# Design review: a minibinder against Embleya sugar phosphate isomerase

The binder covered a mostly helical surface of Embleya sugar phosphate isomerase, where a stretch of nonpolar side chains lay beside arginines and short loops. The target sequence may represent just one domain of the protein.

Target sequence: MPHPPIADLRSAFTASAKPGSQDWPSLADFTVFAAAGRTCGRAPLIGLPGWTCDDAARVLALAELAARTPHHDLSAHLRTLYWRGDAHERRAVLRALPYLGITGHDPALAMSLVADALRTGDPHLIAAARFAGTQDGPEPG

Starting binder: SPSAYSEQAVDLVQDILEYMNLSVEFKFEFIQTVVSIVENRLGEPLPEPLQAILDKAEKVEDPEQKEAFLKLFLKNYKKEAQQ

Backbone model:
Amino acid sequence: MPHPPIADLRSAFTASAKPGSQDWPSLADFTVFAAAGRTCGRAPLIGLPGWTCDDAARVLALAELAARTPHHDLSAHLRTLYWRGDAHERRAVLRALPYLGITGHDPALAMSLVADALRTGDPHLIAAARFAGTQDGPEPG
Amino acid sequence: SPSAYSEQAVDLVQDILEYMNLSVEFKFEFIQTVVSIVENRLGEPLPEPLQAILDKAEKVEDPEQKEAFLKLFLKNYKKEAQQ
Repeated sequence: MPHPPIADLRSAFTASAKPGSQDWPSLADFTVFAAAGRTCGRAPLIGLPGWTCDDAARVLALAELAARTPHHDLSAHLRTLYWRGDAHERRAVLRALPYLGITGHDPALAMSLVADALRTGDPHLIAAARFAGTQDGPEPG
Repeated sequence: SPSAYSEQAVDLVQDILEYMNLSVEFKFEFIQTVVSIVENRLGEPLPEPLQAILDKAEKVEDPEQKEAFLKLFLKNYKKEAQQ
């Protein structure tokens, strides 16, 4: 499932992440965001094909940030995380976009990140970018 | 492969435009951006028949007609990319 409901993602993360990850998500500052793989692991999520613990950890952290951050500031933070990030971090920013309530507000952000994914030629970034414009549905998946 | 990349680019555009409720002018701008990225990466221009569709879409002022040309463009581009 490429973009499950956030509650399902959270439940699968809790079931699959390394011991000591219970305080995740935290604010997605640069250092915390980078450490997701070491802190939470990289194993596949139980019950959610195509998801790993590090992807889920990063997406959950960004969803938490979005819940408390005005759209303008969120857009700036997402640009910073993406451009400073490695391929795994960039993929997670792209995978998070459906959950953040930002793409309808700042479509130029979504298009710039999607265009970058395509420009890189990285199939994992391109695959993530295909769902950047989707939105979390009204019903849990 | 170059044809796989082009097909991925078209699929990406189709998904974004389907999910995001964008004006036709924004859709046109995004399509032009993606075409530019593909041309640059592949080192070759868009085939002339496809470029002609985009040139027509640019000149059309009626939003519904412009959107129809953009949909035609993406359909033909995908067909070309699959060859």

The 83-residue binder met this surface with its first two helices and the loop between them. All target residues discussed here are numbered above 100, and lower numbers belong to the binder. Every structure and binding effect was predicted by computation, and none is an experimental finding. Each mutant was built on the baseline, meaning the best design up to that point, and compared with it.

## 1. L12D

After L12D, the binder was predicted to hold the target far more loosely than the baseline did. Leu12, in helix 1, had nestled among target Val114, Leu118, Ala129 and Arg130, whereas the mutant could not be placed reliably. Burying a carboxylate in these largely nonpolar surroundings was probably costly.

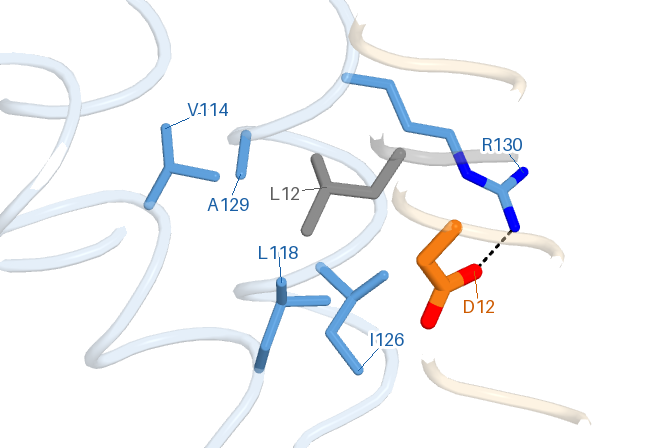
L12D is shown with the old side chain gray, the new one orange, and target Val114, Leu118, Ile126, Ala129 and Arg130 blue. Each close-up shows one of several predicted models, with close polar atoms joined by dashes; the discussion ignores those that don't recur across predictions.

## 2. S6A and Y19G

Put simply, S6A with Y19G made the binder stick more tightly in the prediction, and both mutations entered the baseline. In helix 1, position 6 had no lasting target contact before or after. Tyr19 had rested on target Gly133 and Thr134, while Gly19 only grazed Gly133 and Gln135. These contacts did not explain the gain, and neither mutation was tested alone.

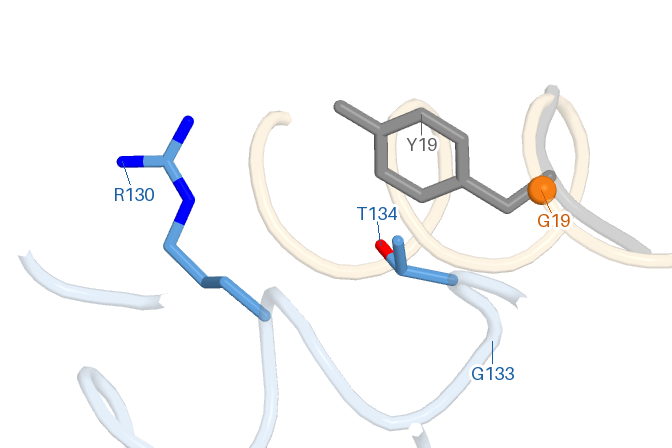
Y19G is shown beside target Arg130, Gly133 and Thr134.

## 3. F30A

In mutant F30A, predicted binding was greatly diminished. Phe30, in helix 2, had covered target Met111 and Val114, but alanine reached only Met111. Binder Ile16 also lost Val114 and Ala132, and Met20 lost Thr103. New contacts with target Ile126 and a salt bridge from Asp11 to Arg130 did not compensate, suggesting that the ring supported the surrounding packing.

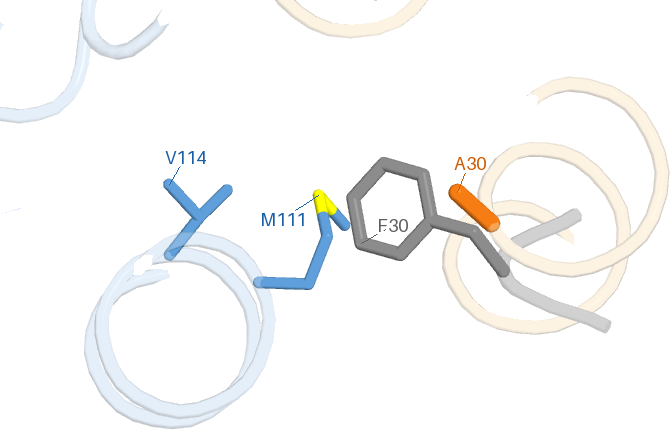
F30A is shown with target Met111 and Val114.

## 4. L12Q and R41H

For the L12Q and R41H mutant, expected binding was much weaker than the baseline's. No dependable complex emerged. Leu12 had filled a nonpolar site, and Arg41 in helix 2 had hydrogen-bonded to the backbone of target Arg119. Either the polar glutamine or the shorter histidine could have been responsible.

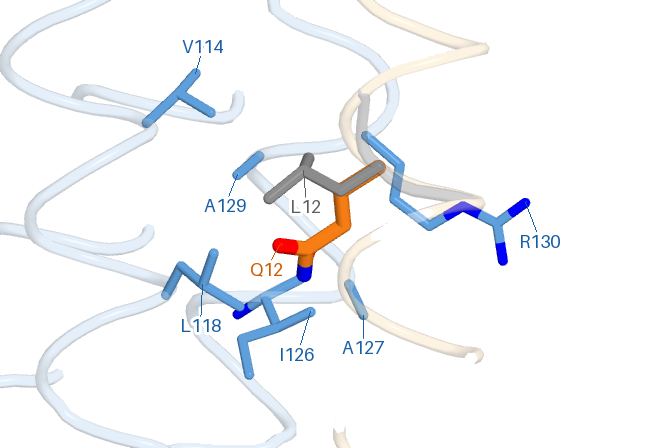
L12Q is overlaid on the earlier design's pose, near target Val114, Leu118, Ala129 and Arg130.

## 5. I16V and F30L

There was reason to expect that I16V with F30L made binding weaker. In helix 1, Val16 kept target Val114 but lost Ala132, while Leu30 in helix 2 kept Met111 but lost Val114. Both replacements were still hydrophobic, which suggested that size mattered at one or both positions.

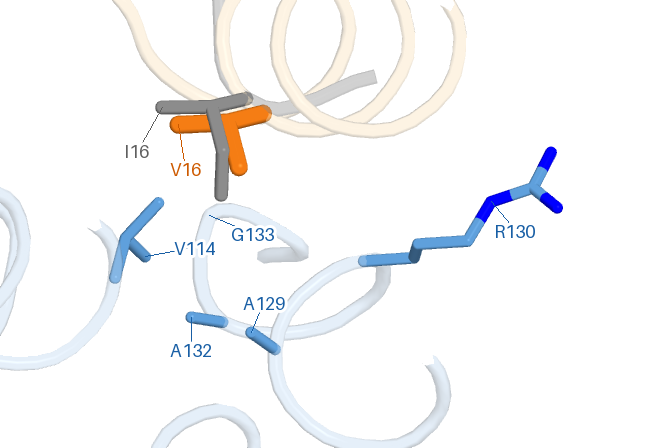
I16V is shown among target Val114, Ala129, Arg130, Ala132 and Gly133.

## 6. A9S and D15S

After A9S and D15S, both in helix 1, the modelled binder held on far more loosely than the baseline. Ala9 had sat against target Leu118, which serine merely brushed. Ser15 traded the aspartate's packing and salt bridge with target Arg130 for a hydrogen bond to its backbone. Packing of Tyr5 against Leu118 and Asp11 against Arg130 also disappeared. Lost charge pairing and poorer nonpolar contact may both have contributed.

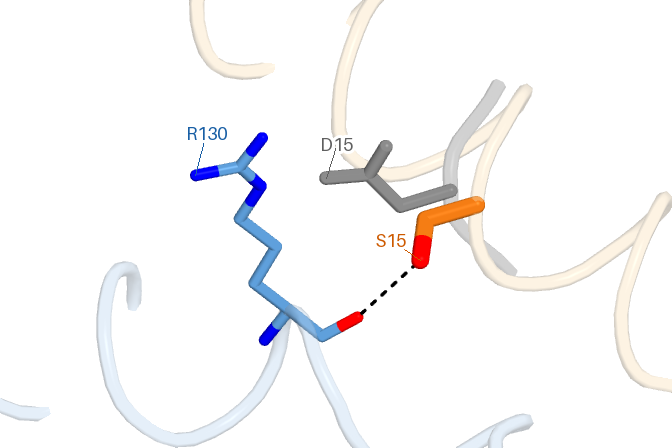
D15S is shown next to target Arg130.

## 7. G19L and I37F

In short, G19L with I37F was predicted to make the binder stick much less tightly. Gly19 had scarcely met the target, whereas Ile37 in helix 2 had fitted against Ala115, Leu118 and Arg119. The mutant's placement was uncertain, so crowding by either larger side chain remained only a possibility.

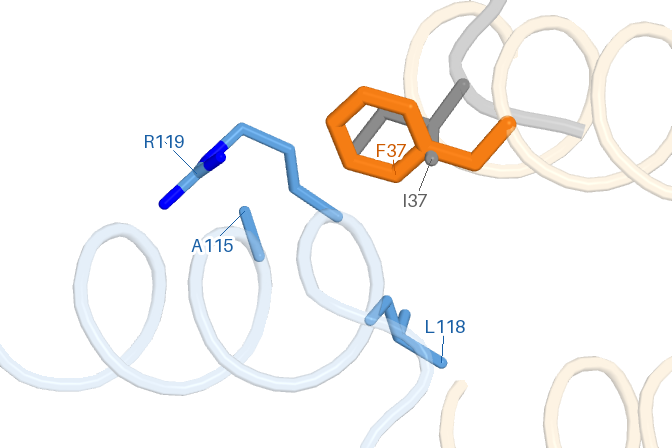
I37F is shown with target Ala115, Leu118 and Arg119.

## 8. L12Y

In mutant L12Y, computed binding was sharply diminished. No trustworthy arrangement replaced leucine's fit among target Val114, Leu118, Ala129 and Arg130. Tyrosine is uncharged but bulky and tipped with a hydroxyl, so the site seemed sensitive to shape or polarity as well as charge.

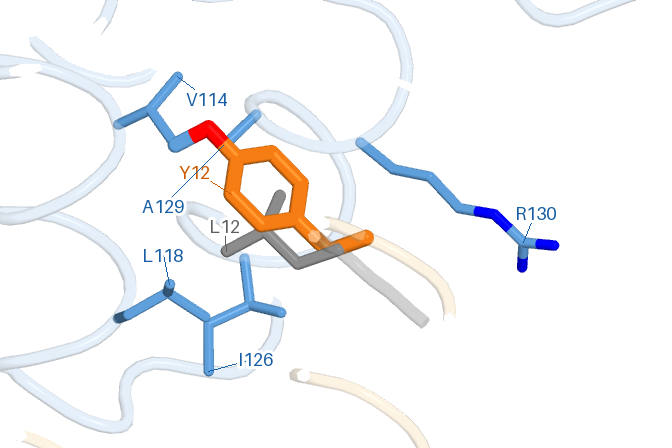
L12Y is shown among target Val114, Leu118, Ile126, Ala129 and Arg130.

## 9. I37V and R41V

For the I37V and R41V mutant, binding was expected to be far weaker than the baseline's. Val37 retained target Leu118 and Arg119 but no longer reached Ala115. Val41 lay against Arg119 without the former backbone hydrogen bond. Elsewhere, Asp11 and Asp15 lost their packing against Arg130, and Met20 lost Ala110. Shortening these helix 2 side chains may have unsettled the wider interface.

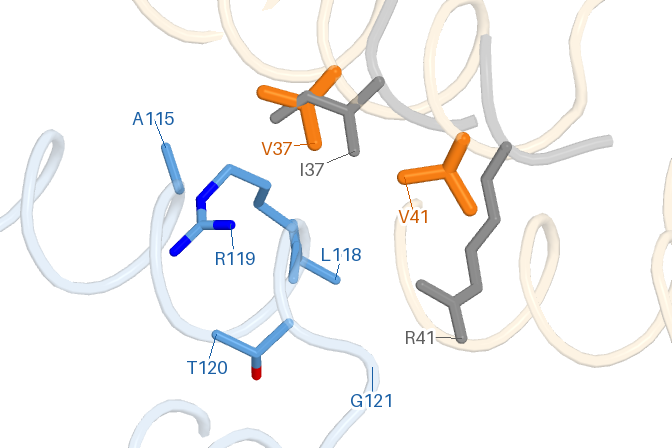
I37V and R41V are shown near target Ala115, Leu118, Arg119, Thr120 and Gly121.

## 10. A9Y and L12E

There were grounds to expect that A9Y with L12E made binding much weaker. Both original residues had touched target Leu118, and the mutant had no reliable bound position. Glutamate plausibly carried the same burial penalty as aspartate at position 12, although tyrosine could also have overfilled the space around position 9.

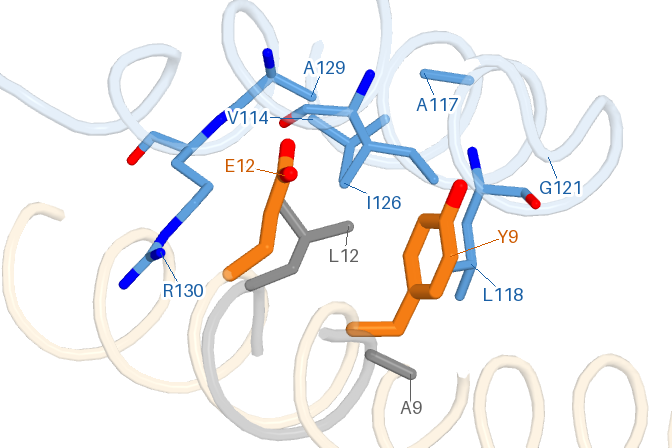
A9Y and L12E are overlaid on the earlier design's pose, near target Val114, Ala117, Leu118, Ile126 and Arg130.

## 11. F26N

After F26N, the binder was predicted to hold the target more tightly than the baseline did, and the mutation was carried forward with S6A and Y19G. Phe26, in helix 2, had leaned on target Met111, which asparagine only skimmed. Reduced contact did not account for the improvement, though a small, neutral polar residue may have suited this position better.

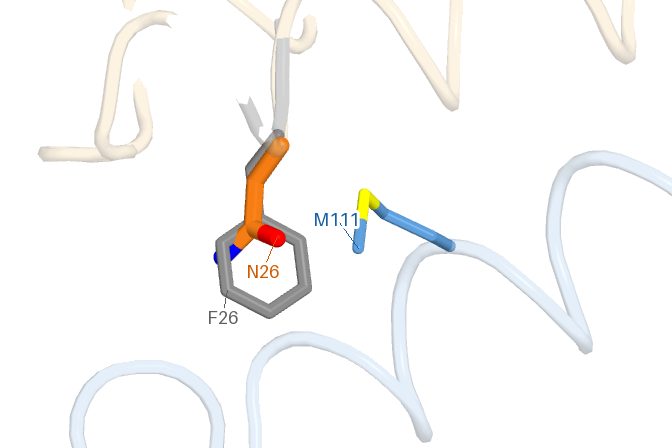
F26N is shown beside target Met111.

## 12. M20K

Put simply, M20K made the modelled binder stick far less tightly. From the binder's loop, Met20 had lain across target Pro107, Ala110 and Gly133. Lysine made no persistent contact, and the binder sat differently on the target. Its charged tip was probably a poor match for this uncharged patch.

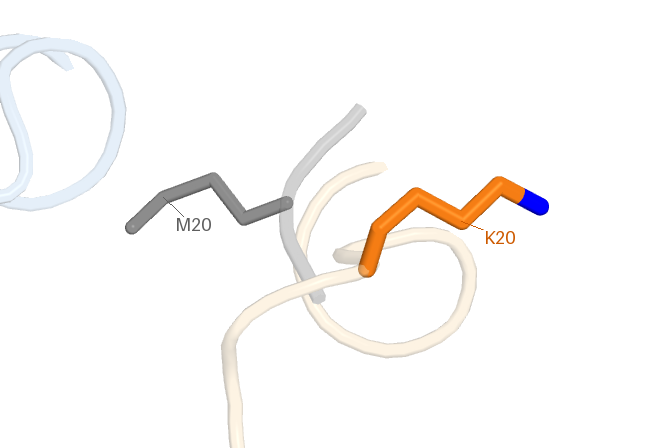
M20K is shown with the old binder overlaid on the new pose and no target residue close enough to draw.

## 13. G19Y and F30A

With G19Y and F30A, predicted binding was greatly diminished. Gly19 had lightly touched target Gly133 and Gln135, and Phe30 had covered Met111 and Val114, but the mutant could not be positioned with confidence. F30A alone had already been very damaging, making it a likely cause, while the effect of restoring Tyr19 was unresolved.

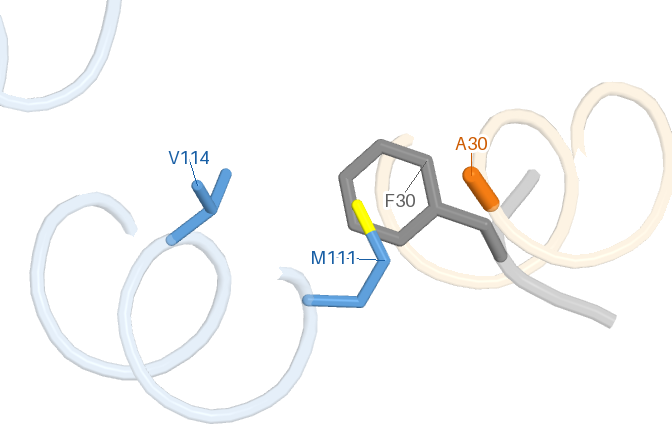
F30A is shown facing target Met111 and Val114.

## 14. Y5F and L42N

For the Y5F and L42N mutant, expected binding was on par with the baseline's, and neither mutation was kept. In helix 1, Phe5 preserved tyrosine's packing against target Leu118 but lost the hydrogen bond to its backbone. Position 42, in helix 2, had no stable target contact either way. Binder Gln8 gained packing with Ile126, and Asn26 with Met111. The hydroxyl appeared dispensable in this combination.

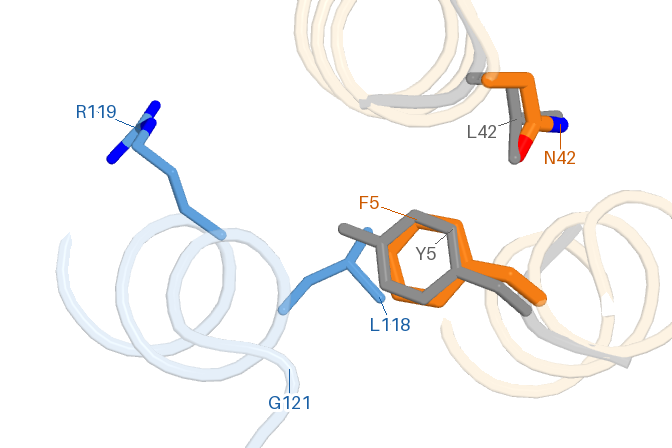
Y5F and L42N are shown with target Leu118, Arg119 and Gly121.

## 15. Q8F

There was reason to expect that Q8F made binding weaker. Gln8, in helix 1, had just reached target Ile126, whereas phenylalanine found no consistent partner. The ring may have been left exposed to water, though so small a contact change explained little.

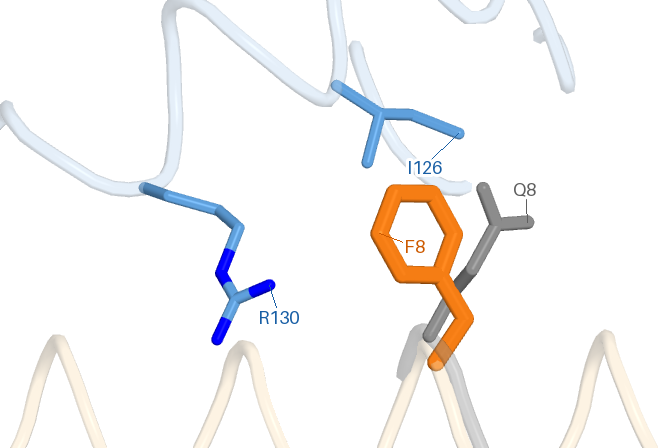
Q8F is shown near target Ile126 and Arg130.

## 16. Y5H and R41N

After Y5H and R41N, the binder's computed hold was far looser than the baseline's. His5 kept both the packing and the backbone hydrogen bond with target Leu118, but the shorter Asn41 lost Arg119. New packing of Gln8 against Ile126 and Asn26 against Met111 did not make up the difference. The contacts pointed toward position 41, although histidine's greater polarity could also have mattered.

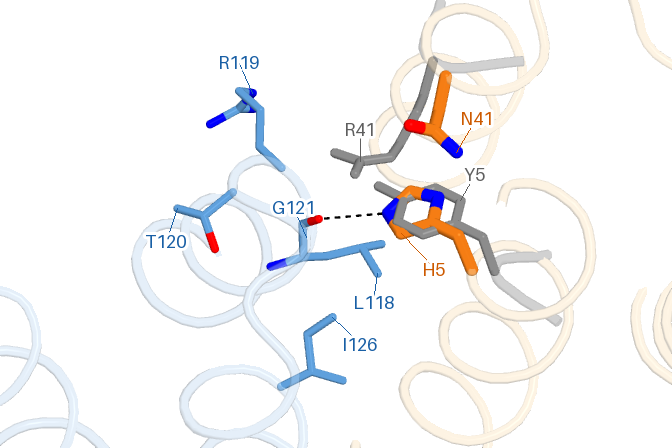
Y5H and R41N are shown with target Leu118, Arg119, Thr120, Gly121 and Ile126.

## 17. Y5R and N26D

In plain terms, Y5R with N26D was predicted to make the binder stick much less tightly. Arg5 lost both of tyrosine's interactions with target Leu118, while Asp26 brushed Met111 much as asparagine had. Losing the aromatic ring offered the more visible explanation, but either new charge might have been unfavorable.

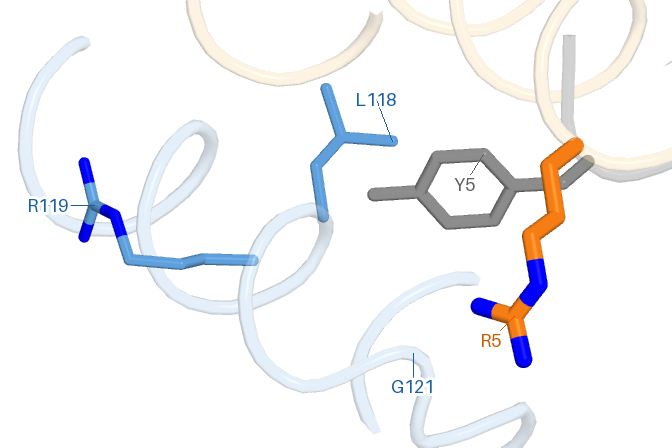
Y5R is shown beside target Leu118, Arg119 and Gly121.

## 18. I16S and F30E

With I16S and F30E, modelled binding was severely diminished. Ser16 still touched target Val114 and gained a backbone-to-backbone hydrogen bond with Arg130, but lost Ala132. Glu30 retained Met111 and lost Val114. The added hydrogen bond apparently could not offset placing polar groups where hydrophobic side chains had been.

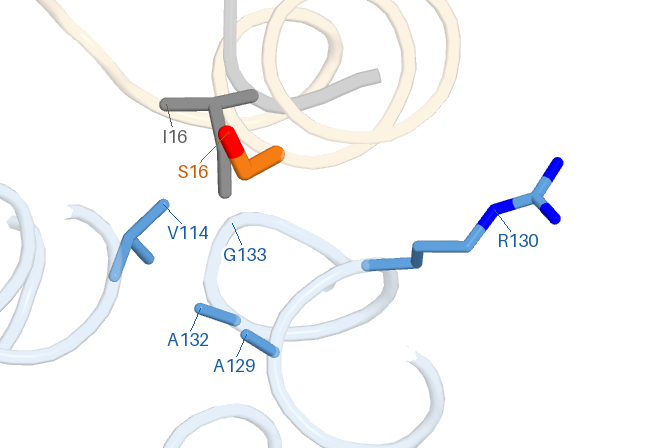
I16S is shown among target Val114, Ala129, Arg130, Ala132 and Gly133.

## The final design and what the target wants

The best design carried S6A, Y19G and F26N. Its predicted binding was far better than the starting binder's, and its interface was modelled with confidence.

Final binder: SPSAYAEQAVDLVQDILEGMNLSVENKFEFIQTVVSIVENRLGEPLPEPLQAILDKAEKVEDPEQKEAFLKLFLKNYKKEAQQ

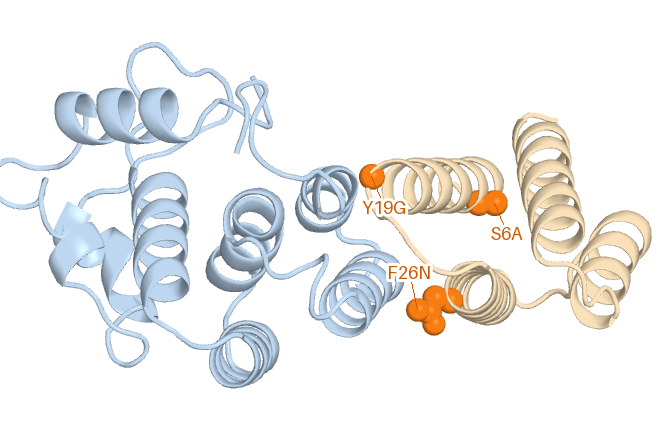
The final complex is shown with the target pale blue, the binder pale orange, and the S6A, Y19G and F26N sites as orange spheres.

The predictions favored a closely fitted hydrophobic core over target Met111, Val114 and Leu118, extending toward Pro107 and Ala110. Single mutations gave the clearest support for keeping binder Leu12, Met20 and Phe30. Paired mutations suggested, less firmly, keeping isoleucine at 16 and 37, alanine at 9, and tyrosine or phenylalanine at 5. They also supported two polar anchors: Asp15, paired with target Arg130, and Arg41, long enough to reach the backbone of target Arg119.

The predictions disfavored charged or polar replacements in the core, shortened hydrophobic side chains there, and the aromatic rings tried at 8 and 12. More contact was not always preferred: asparagine was favored over phenylalanine at 26, as was glycine over tyrosine at 19 when accompanied by Ala6.